Sequence variants of a nanobody against a NADAR domain-containing protein

The target is a NADAR domain-containing protein: MRETSEYIMFWGKEDIYSNFYPIKFKHQGRTFNNSEQAFMWRKARYFNDFQIAGEILNAKNPNHAKSLGRKVRNFNEEQWNKVRYDIMVEVVKDKFMTTHLKQRILDTDVRKDFVEASPYDKIWGVGLKANDPKILEQSNWKGQNLLGKVMEDVRVHCIYNKDKKES

The starting nanobody, numbered sequentially along its chain, is: EVQLVESGGGVVQPGGSLRLSCAASGFTLSENNMYWYRQAAGIERELIARIHISGVALYVDSVKGRFTISRDNSENTMYLQMNSLRAEDTGLYYCAKAKGYYRRVRNIDIWGQGTLVTVSS

The predicted pose of the binder on its target:
């Protein structure tokens, strides 16, 4: 994880903001080992692919869950694009609100924006590595950084609920 | 025409209070993330507080617990209530609207003219 005066840049399984970070949490009554698994499970359920949803619950790691998510039957990109952001917010809210990560996000510098420094993902990330000098200028970004935007919504949610206990 | 107009600055003693106003025209304030910056002499403008479109306020550590953002959507106006003022709070205070999601100075769409706050004994 790289932090500048303006950014909290994350990518990979060692960064708590990454969907690949190993952490057990509950979402919709089920336990997941990372937010990628929970997100892909929600994708399969959204399209009523309960066989793939069941396989995702047994995924070996986040890459396996991601691969299974690509096989979801009855997939419709237009419908998915309308809901995927909100579904990711719901998943990541549970990851942070119900675990020790709540305090970690509450302790962040509110001046700084979250950036998924993924060189490959142009939807959820910026399409650049954290060590690429071009990442410091948003005009160079090749992706939408939707996961960075999700993290901001989750930080706001955690601030609003800072005194609440998760049950 | 899109404008932000700050008011409410003045001279106050340490420990005193001021309420700044930021009146918006040409856009709906509550549909945007809004920001308060301050600028001490010889220093770059620094973000001190912001209000998310949801109404949740976020503060930097140096003002947390002393400053409160609020907004009145019927008047299209944002406020900064400043309590327990200190000498280091002296500066020119700006409200701002960003060009989109990100709030860095380079991405600020609109600045107000600024209102001066002086905290002196």
């Amino acid at each position: 994880m790289r932090e500048t005066s303006e950014y909290i840049m994350f990518w990979g399984k060692e960064d708590i903001y990454s969907n690949f970070y190993p952490i057990k949490f509950k979402h919709q009554g089920r336990t997941f080992n990372n937010s990628e698994q929970a997100f892909m499970w929600r994708k399969a359920r959204y399209f009523n692919d309960f066989q793939i949803a069941g396989e995702i619950l047994n995924a070996k790691n986040p890459n396996h869950a991601k691969s299974l998510g690509r096989k979801v039957r009855n997939f419709n990109e237009e419908q998915w694009n309308k809901v995927r952001y909100d579904i990711m917010v719901e998943v990541v809210k549970d990851k942070f609100m119900t675990t020790h990560l709540k305090q970690r996000i509450l302790d962040t510098d509110v001046r700084k924006d979250f950036v998924e420094a993924s060189p490959y993902d142009k939807i959820w990330g910026v399409g650049l590595k954290a060590n690429d000098p071009k990442i410091l200028e948003q005009s160079n970004w090749k992706g939408q950084n939707l996961l960075g935007k999700v993290m901001e919504d989750v930080r706001v949610h955690c601030i609003y609920n800072k005194d609440k206990k998760e049950s | 025409e899109v404008q932000l107009v700050e008011s409410g600055g003045g001279v106050v003693q340490p420990g005193g209070s001021l309420r700044l106003s930021c009146a918006a025209s040409g856009f709906t304030l509550s549909e945007n993330n809004m920001y308060w910056y301050r600028q001490a002499a010889g220093i770059e403008r620094e973000l001190i507080a912001r209000i998310h479109i949801s109404g949740v306020a976020l503060y930097v550590d140096s003002v947390k617990g002393r400053f409160t953002i609020s907004r009145d959507n019927s008047e299209n106006t944002m406020y900064l209530q400043m309590n327990s003022l200190r000498a280091e709070d002296t500066g020119l205070y700006y409200c701002a609207k960003a060009k989109g999601y990100y709030r860095r100075v380079r991405n600020i769409d609109i600045w107000g003219q600024g209102t001066l706050v002086t905290v002196s004994s």

All structures are computed, and each change in binding reflects a model's assessment of the predicted interface, not a measurement.

The first variant combines Tyr102→Phe, Arg104→Glu and Arg106→Leu in the nanobody's CDR3 loop and ranks far worse than the starting design, which remains the parent (the best design so far). The variant cannot be placed reliably on the target. In the parent, Tyr102 hydrogen-bonds to target Asn145, while Arg104 and Arg106 form salt bridges with target Glu6 and Glu137, respectively. The edits remove the hydroxyl and both positive charges, and the new glutamate may repel Glu6, but these effects cannot be separated.

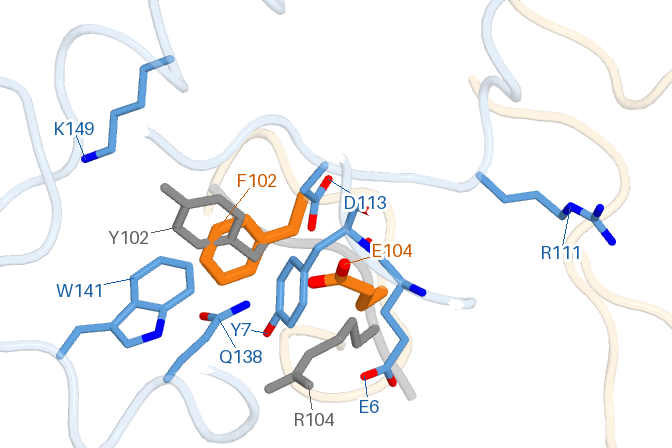
Tyr102→Phe and Arg104→Glu are overlaid on the parent's pose near target Glu6, Asp113 and Trp141, with old side chains gray, new ones orange and target residues blue. Each close-up shows one of several predicted models, with close polar atoms joined by dashes; the description keeps to bonds found in a majority of the models.

With Arg103→Ala and Arg104→Gly in CDR3, predicted affinity rises sharply, and this variant becomes the parent. Arg103 forms salt bridges with target Asp113 and Glu152 but lies near the like charge of target Arg155; Ala103 instead hydrogen-bonds to Asp113 through its backbone. Gly104 gives up bonds to target Glu6, Tyr7 and Leu136 and only grazes Asp113. Relief of repulsion or greater backbone freedom may outweigh the lost bonds, though neither edit can be credited alone.

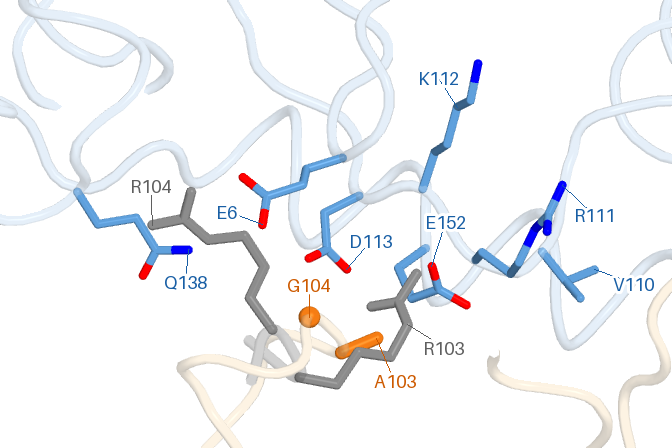
Arg103→Ala and Arg104→Gly are shown with target Glu6, Asp113 and Glu152.

Val105→Pro, also in CDR3, ranks better than the parent and is carried forward. Valine has no persistent contact with the target, and proline makes only a glancing one with target Glu6, so contacts explain little. Proline restricts backbone rotation and may steady the loop in a suitable shape.

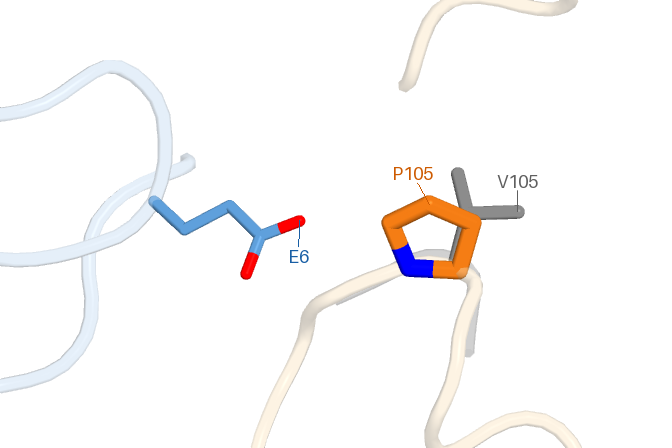
Val105→Pro is shown beside target Glu6.

A variant with Pro105→Tyr and Asn107→Tyr scores far below the parent and is set aside. The parent's residues lie at the edge of the interface, brushing target Glu6 and Gln138, and the variant has no dependable binding geometry. Losing the proline's constraint or adding bulky rings could disturb CDR3.

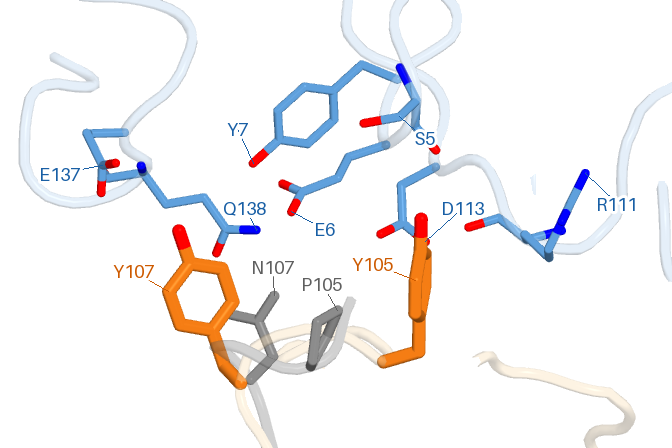
Pro105→Tyr and Asn107→Tyr are overlaid on the parent's pose near target Glu6, Tyr7 and Gln138.

Combining Arg50→Lys in CDR2 with Ala103→Tyr and Asn107→Thr makes predicted affinity fall steeply, so the parent stays. Lys50 preserves arginine's salt bridge with target Glu152 and its hydrogen bond to the backbone of target Val110, and position 107 still skims target Gln138. Tyr103, however, loses the backbone bond to target Asp113 and settles against target Trp141, while the nanobody's Tyr102 loses its packing with Asp113, Gln138 and Trp141. The new ring may displace its neighbour, although the other edits could contribute.

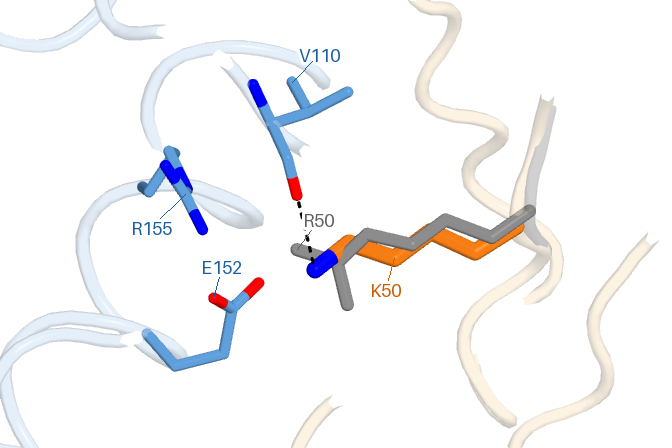
Arg50→Lys is shown with target Val110, Glu152 and Arg155.

The variant carrying Tyr101→Phe, Ala103→Ile and Arg106→Tyr in CDR3 scores above the parent and replaces it. Phe101 rests against target Lys149 and Glu152, as tyrosine does. Ile103 keeps the backbone bond to target Asp113 and adds packing against both that residue and target Arg111. Tyr106 gives up salt bridges with target Glu6 and Glu137 for a marginal contact with Glu6. The added packing at 103 is a plausible source of the gain, but this variant does not isolate it.

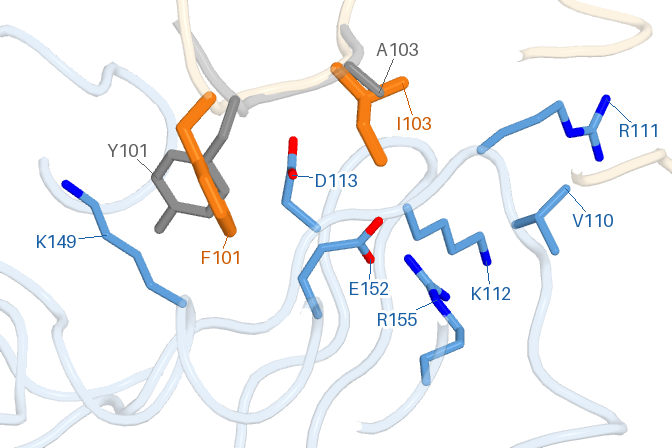
Tyr101→Phe and Ala103→Ile are shown with target Arg111, Asp113, Lys149 and Glu152.

Tyr59→Trp in CDR2, together with Tyr102→Pro and Ile103→Thr, ranks far worse and is not kept. No reliable complex is predicted. In the parent, Tyr59 hardly reaches target Val110, whereas Tyr102 nestles among target Asp113, Gln138, Trp141 and Lys149 and hydrogen-bonds to Asn145. Proline has neither the aromatic ring nor the hydroxyl, making it a likely cause, though threonine also offers less nonpolar surface at 103.

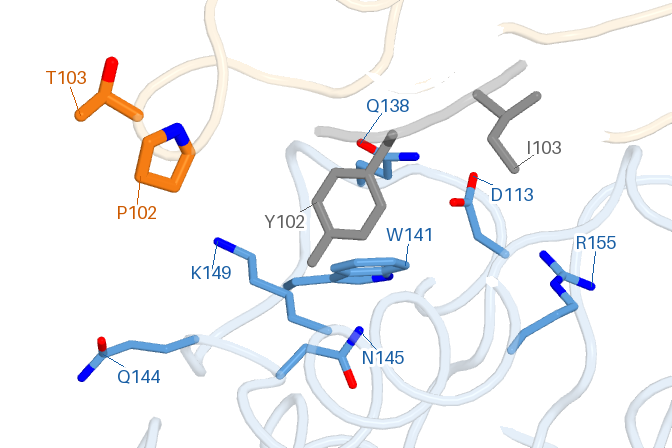
Tyr102→Pro and Ile103→Thr are overlaid on the parent's pose near target Asp113, Trp141 and Asn145.

With Val56→Leu in CDR2 and Pro105→Asn in CDR3, predicted affinity decreases greatly, and the parent is retained. Val56 sits against a hydrophobic helical patch formed by target Val156, Ile159 and Tyr160; the variant's placement is uncertain. Leucine is also nonpolar but may be too long here, and asparagine removes the proline's restraint on the loop. Either edit could be responsible.

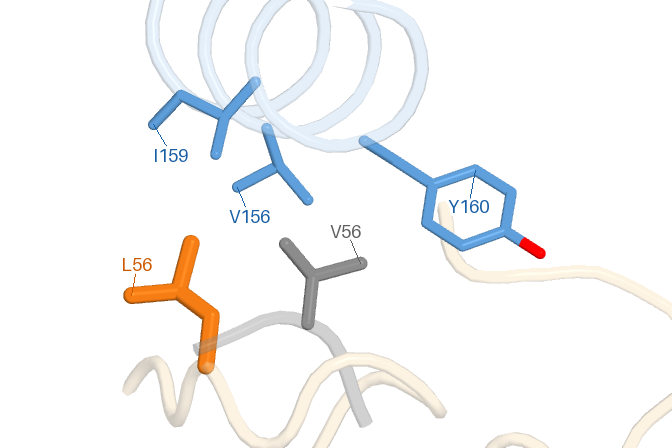
Val56→Leu is shown with target Val156, Ile159 and Tyr160.

Ile103→Ala alone scores far below the parent, so isoleucine stays. The nanobody shifts, and position 103 leaves target Arg111 and Asp113 for a faint contact with Lys149. The nanobody's His52 gains a hydrogen bond to target Asp153, but Val56 loses its packing with target Ile159, and Phe101 with target Glu152. Isoleucine appears to hold this loop in register. Alanine maintains the Asp113 bond in earlier parents, so the need for a larger side chain probably depends on the surrounding sequence.

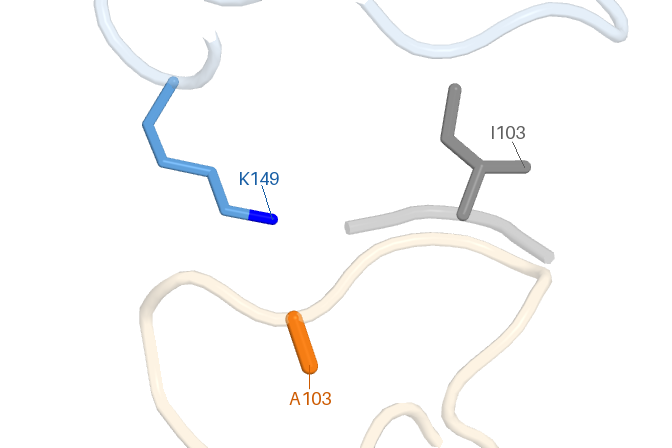
Ile103→Ala is shown near target Lys149, with the parent overlaid on the variant's pose.

Ile103→Leu with Arg106's replacement edited again, Tyr106→Ala, ranks about level with the parent, which is kept. Leucine preserves the packing against target Arg111 and Asp113 and the backbone bond, and also reaches target Lys112. Ala106 loses only a slight contact with target Glu6. Unless the edits offset each other, either branched aliphatic residue suits 103, and the ring at 106 adds little.

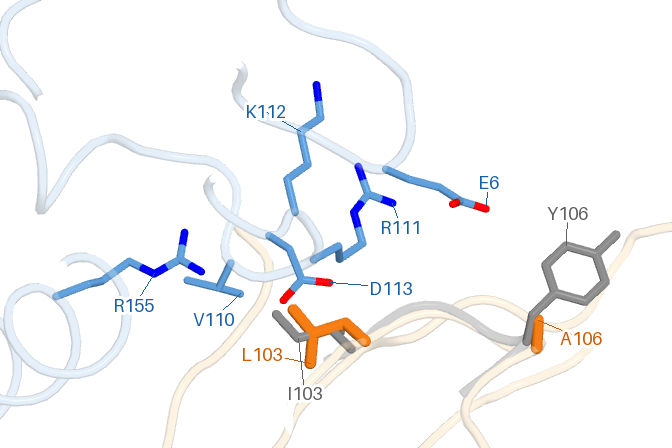
Ile103→Leu and Tyr106→Ala are shown with target Glu6, Arg111, Lys112 and Asp113.

Arg50→Ala causes a large fall in predicted affinity and is dropped. Arg50 donates a hydrogen bond to the backbone of target Val110 and pairs with target Glu152. A methyl side chain can do neither, and the variant finds no well-defined position on the target. These bonds seem to be worth more than any relief from moving a positive charge away from target Arg155.

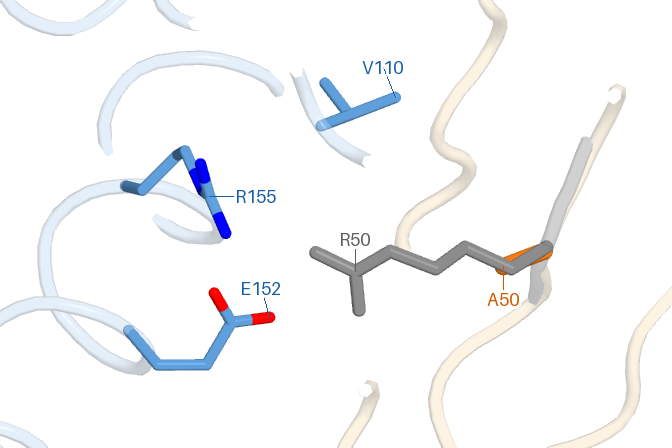
Arg50→Ala is overlaid on the parent's pose near target Val110, Glu152 and Arg155.

At the same position, Arg50→Tyr ranks far worse than the parent and is also discarded. Its modelled arrangement is too uncertain to assign contacts. Tyrosine supplies bulk and a hydrogen-bond donor but cannot form a salt bridge with target Glu152, suggesting that filling the space is insufficient.

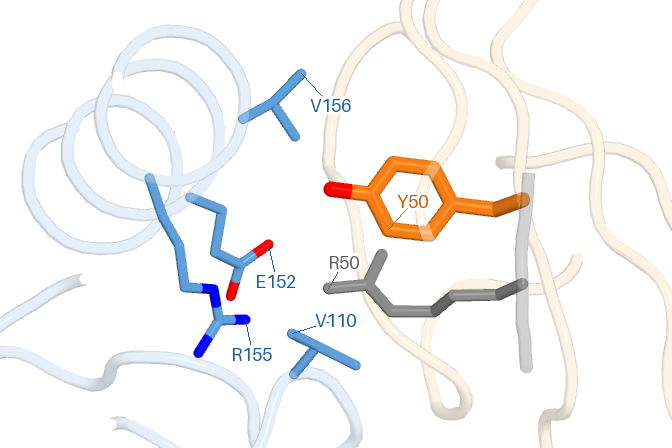
Arg50→Tyr is shown with target Val110, Glu152, Arg155 and Val156.

The Ile103→Trp variant scores far below the parent and is not adopted. Isoleucine fits against target Arg111 and Asp113, whereas tryptophan yields no trustworthy complex. Its broad, rigid ring may keep the loop backbone from approaching Asp113, consistent with the loss of that bond in the variant containing Tyr103.

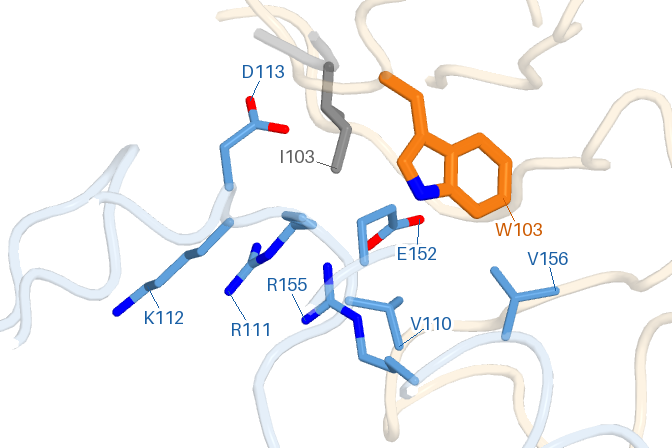
Ile103→Trp is overlaid on the parent's pose near target Arg111, Asp113 and Arg155.

When Ala57→Phe in CDR2 accompanies Phe101→Trp and Asn107→Tyr, predicted affinity decreases sharply, and the parent stands. In the parent, Ala57 and Asn107 lightly contact target Ile159 and Gln138, and Phe101 lies against target Lys149 and Glu152. The variant cannot be positioned with confidence. Every edit adds bulk, so crowding is plausible. Tyr107 also appears in an earlier low-ranking variant, but in neither is it the only edit.

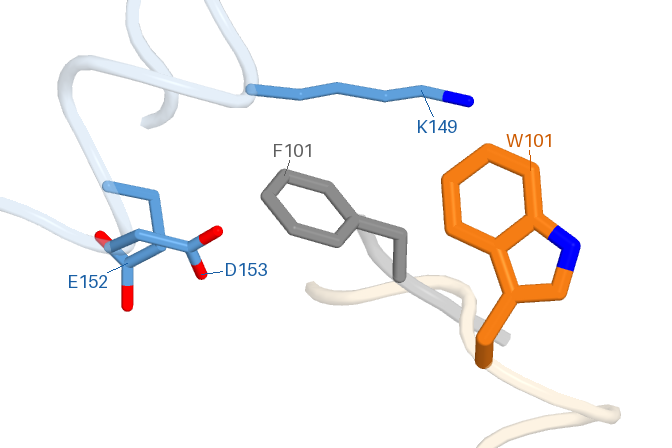
Phe101→Trp is overlaid on the parent's pose near target Lys149, Glu152 and Asp153.

Phe101→Tyr leaves predicted affinity essentially unchanged, and phenylalanine is retained. Both rings lie against target Lys149 and Glu152, and tyrosine adds hydrogen bonds to the backbone of target Gly148 and Lys149. Those bonds may only repay the cost of removing the hydroxyl from water, leaving the shared ring as the useful feature.

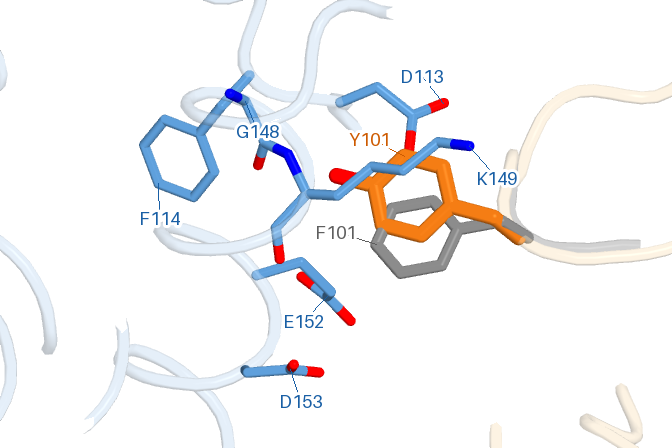
Phe101→Tyr is shown with target Gly148, Lys149 and Glu152.

With Arg50→His, the nanobody ranks far worse, so arginine remains. No binding mode is predicted with confidence. Histidine is shorter than arginine and mostly uncharged at neutral pH, so it probably cannot engage both target Glu152 and the Val110 backbone. Together with the alanine and tyrosine variants, this points to a need for reach and positive charge.

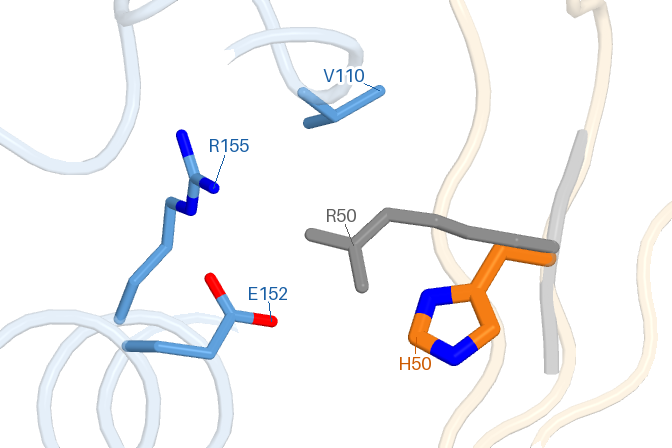
Arg50→His is overlaid on the parent's pose near target Val110, Glu152 and Arg155.

His52→Met in CDR2 scores far below the parent and is rejected. Histidine leans against target Val156, while the variant's contacts cannot be established. Methionine would ordinarily suit a valine neighbour, so the known contact does not explain the loss; the flat shape or polarity of the histidine ring may matter.

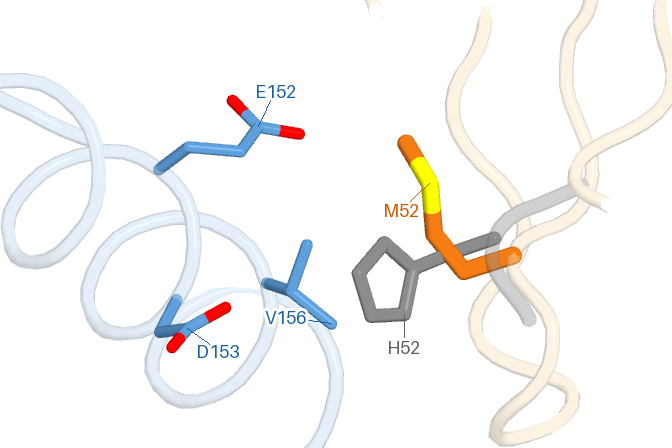
His52→Met is overlaid on the parent's pose near target Glu152, Asp153 and Val156.

Tyr106→Phe in CDR3 scores about the same as the parent, which stays in place. Either ring makes only passing contact with target Glu6, so the hydroxyl appears dispensable, in agreement with the variant containing Ala106.

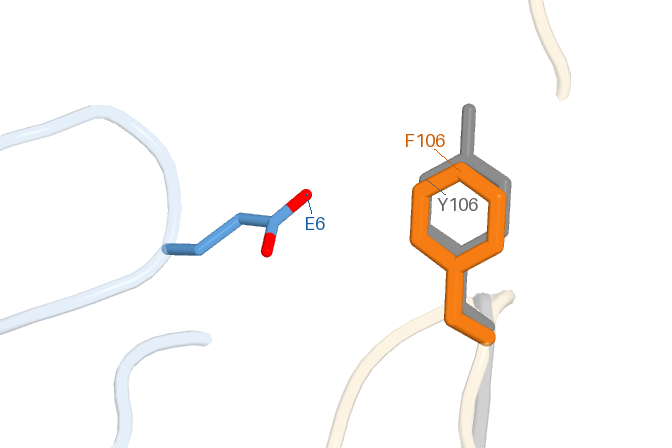
Tyr106→Phe is shown beside target Glu6.

The best design overall differs from the start by Tyr101→Phe, Arg103→Ile, Arg104→Gly, Val105→Pro and Arg106→Tyr. It ranks far better than the starting nanobody, and its interface is confidently predicted.

Its sequence is: EVQLVESGGGVVQPGGSLRLSCAASGFTLSENNMYWYRQAAGIERELIARIHISGVALYVDSVKGRFTISRDNSENTMYLQMNSLRAEDTGLYYCAKAKGFYIGPYNIDIWGQGTLVTVSS

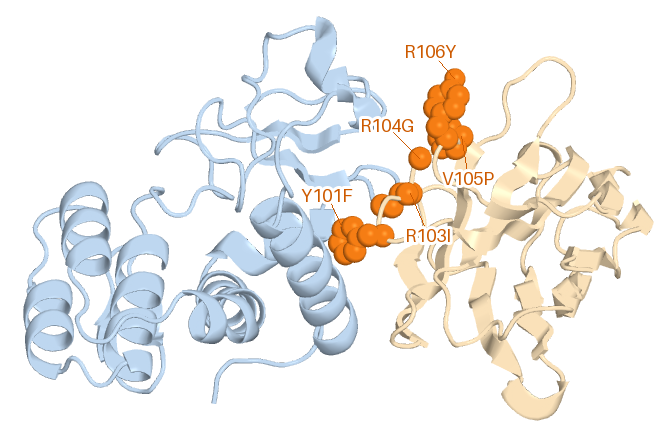
The final complex is shown with the target pale blue, the nanobody pale orange and side chains that differ from the start as orange spheres.

Against this target, the predictions favor an interface shared by CDR2 and CDR3, supported by framework Leu47 and Val60 against target Arg111. In CDR2 they favor Arg50, whose long, positive side chain reaches target Glu152 and the Val110 backbone. Alanine, tyrosine and histidine rank far worse there; lysine keeps the bonds but appears only in a low-ranking combination. His52 and the aliphatic Val56 and Leu58 cover the hydrophobic patch around target Val156 and Ile159, and methionine is disfavored at 52.

In CDR3 the predictions favor phenylalanine or tyrosine at 101, tyrosine at 102 beside target Trp141 and Asn145, and isoleucine or probably leucine at 103, with its backbone bonded to target Asp113. Gly104 and Pro105 may serve loop shape, while 106 tolerates several side chains, and the starting loop's salt bridges are not required. The predictions argue against alanine or tryptophan at 103 in the final loop and, less certainly because the edits come in combinations, against replacing Tyr102, placing an acid at 104 or adding bulky rings at 105 and 107.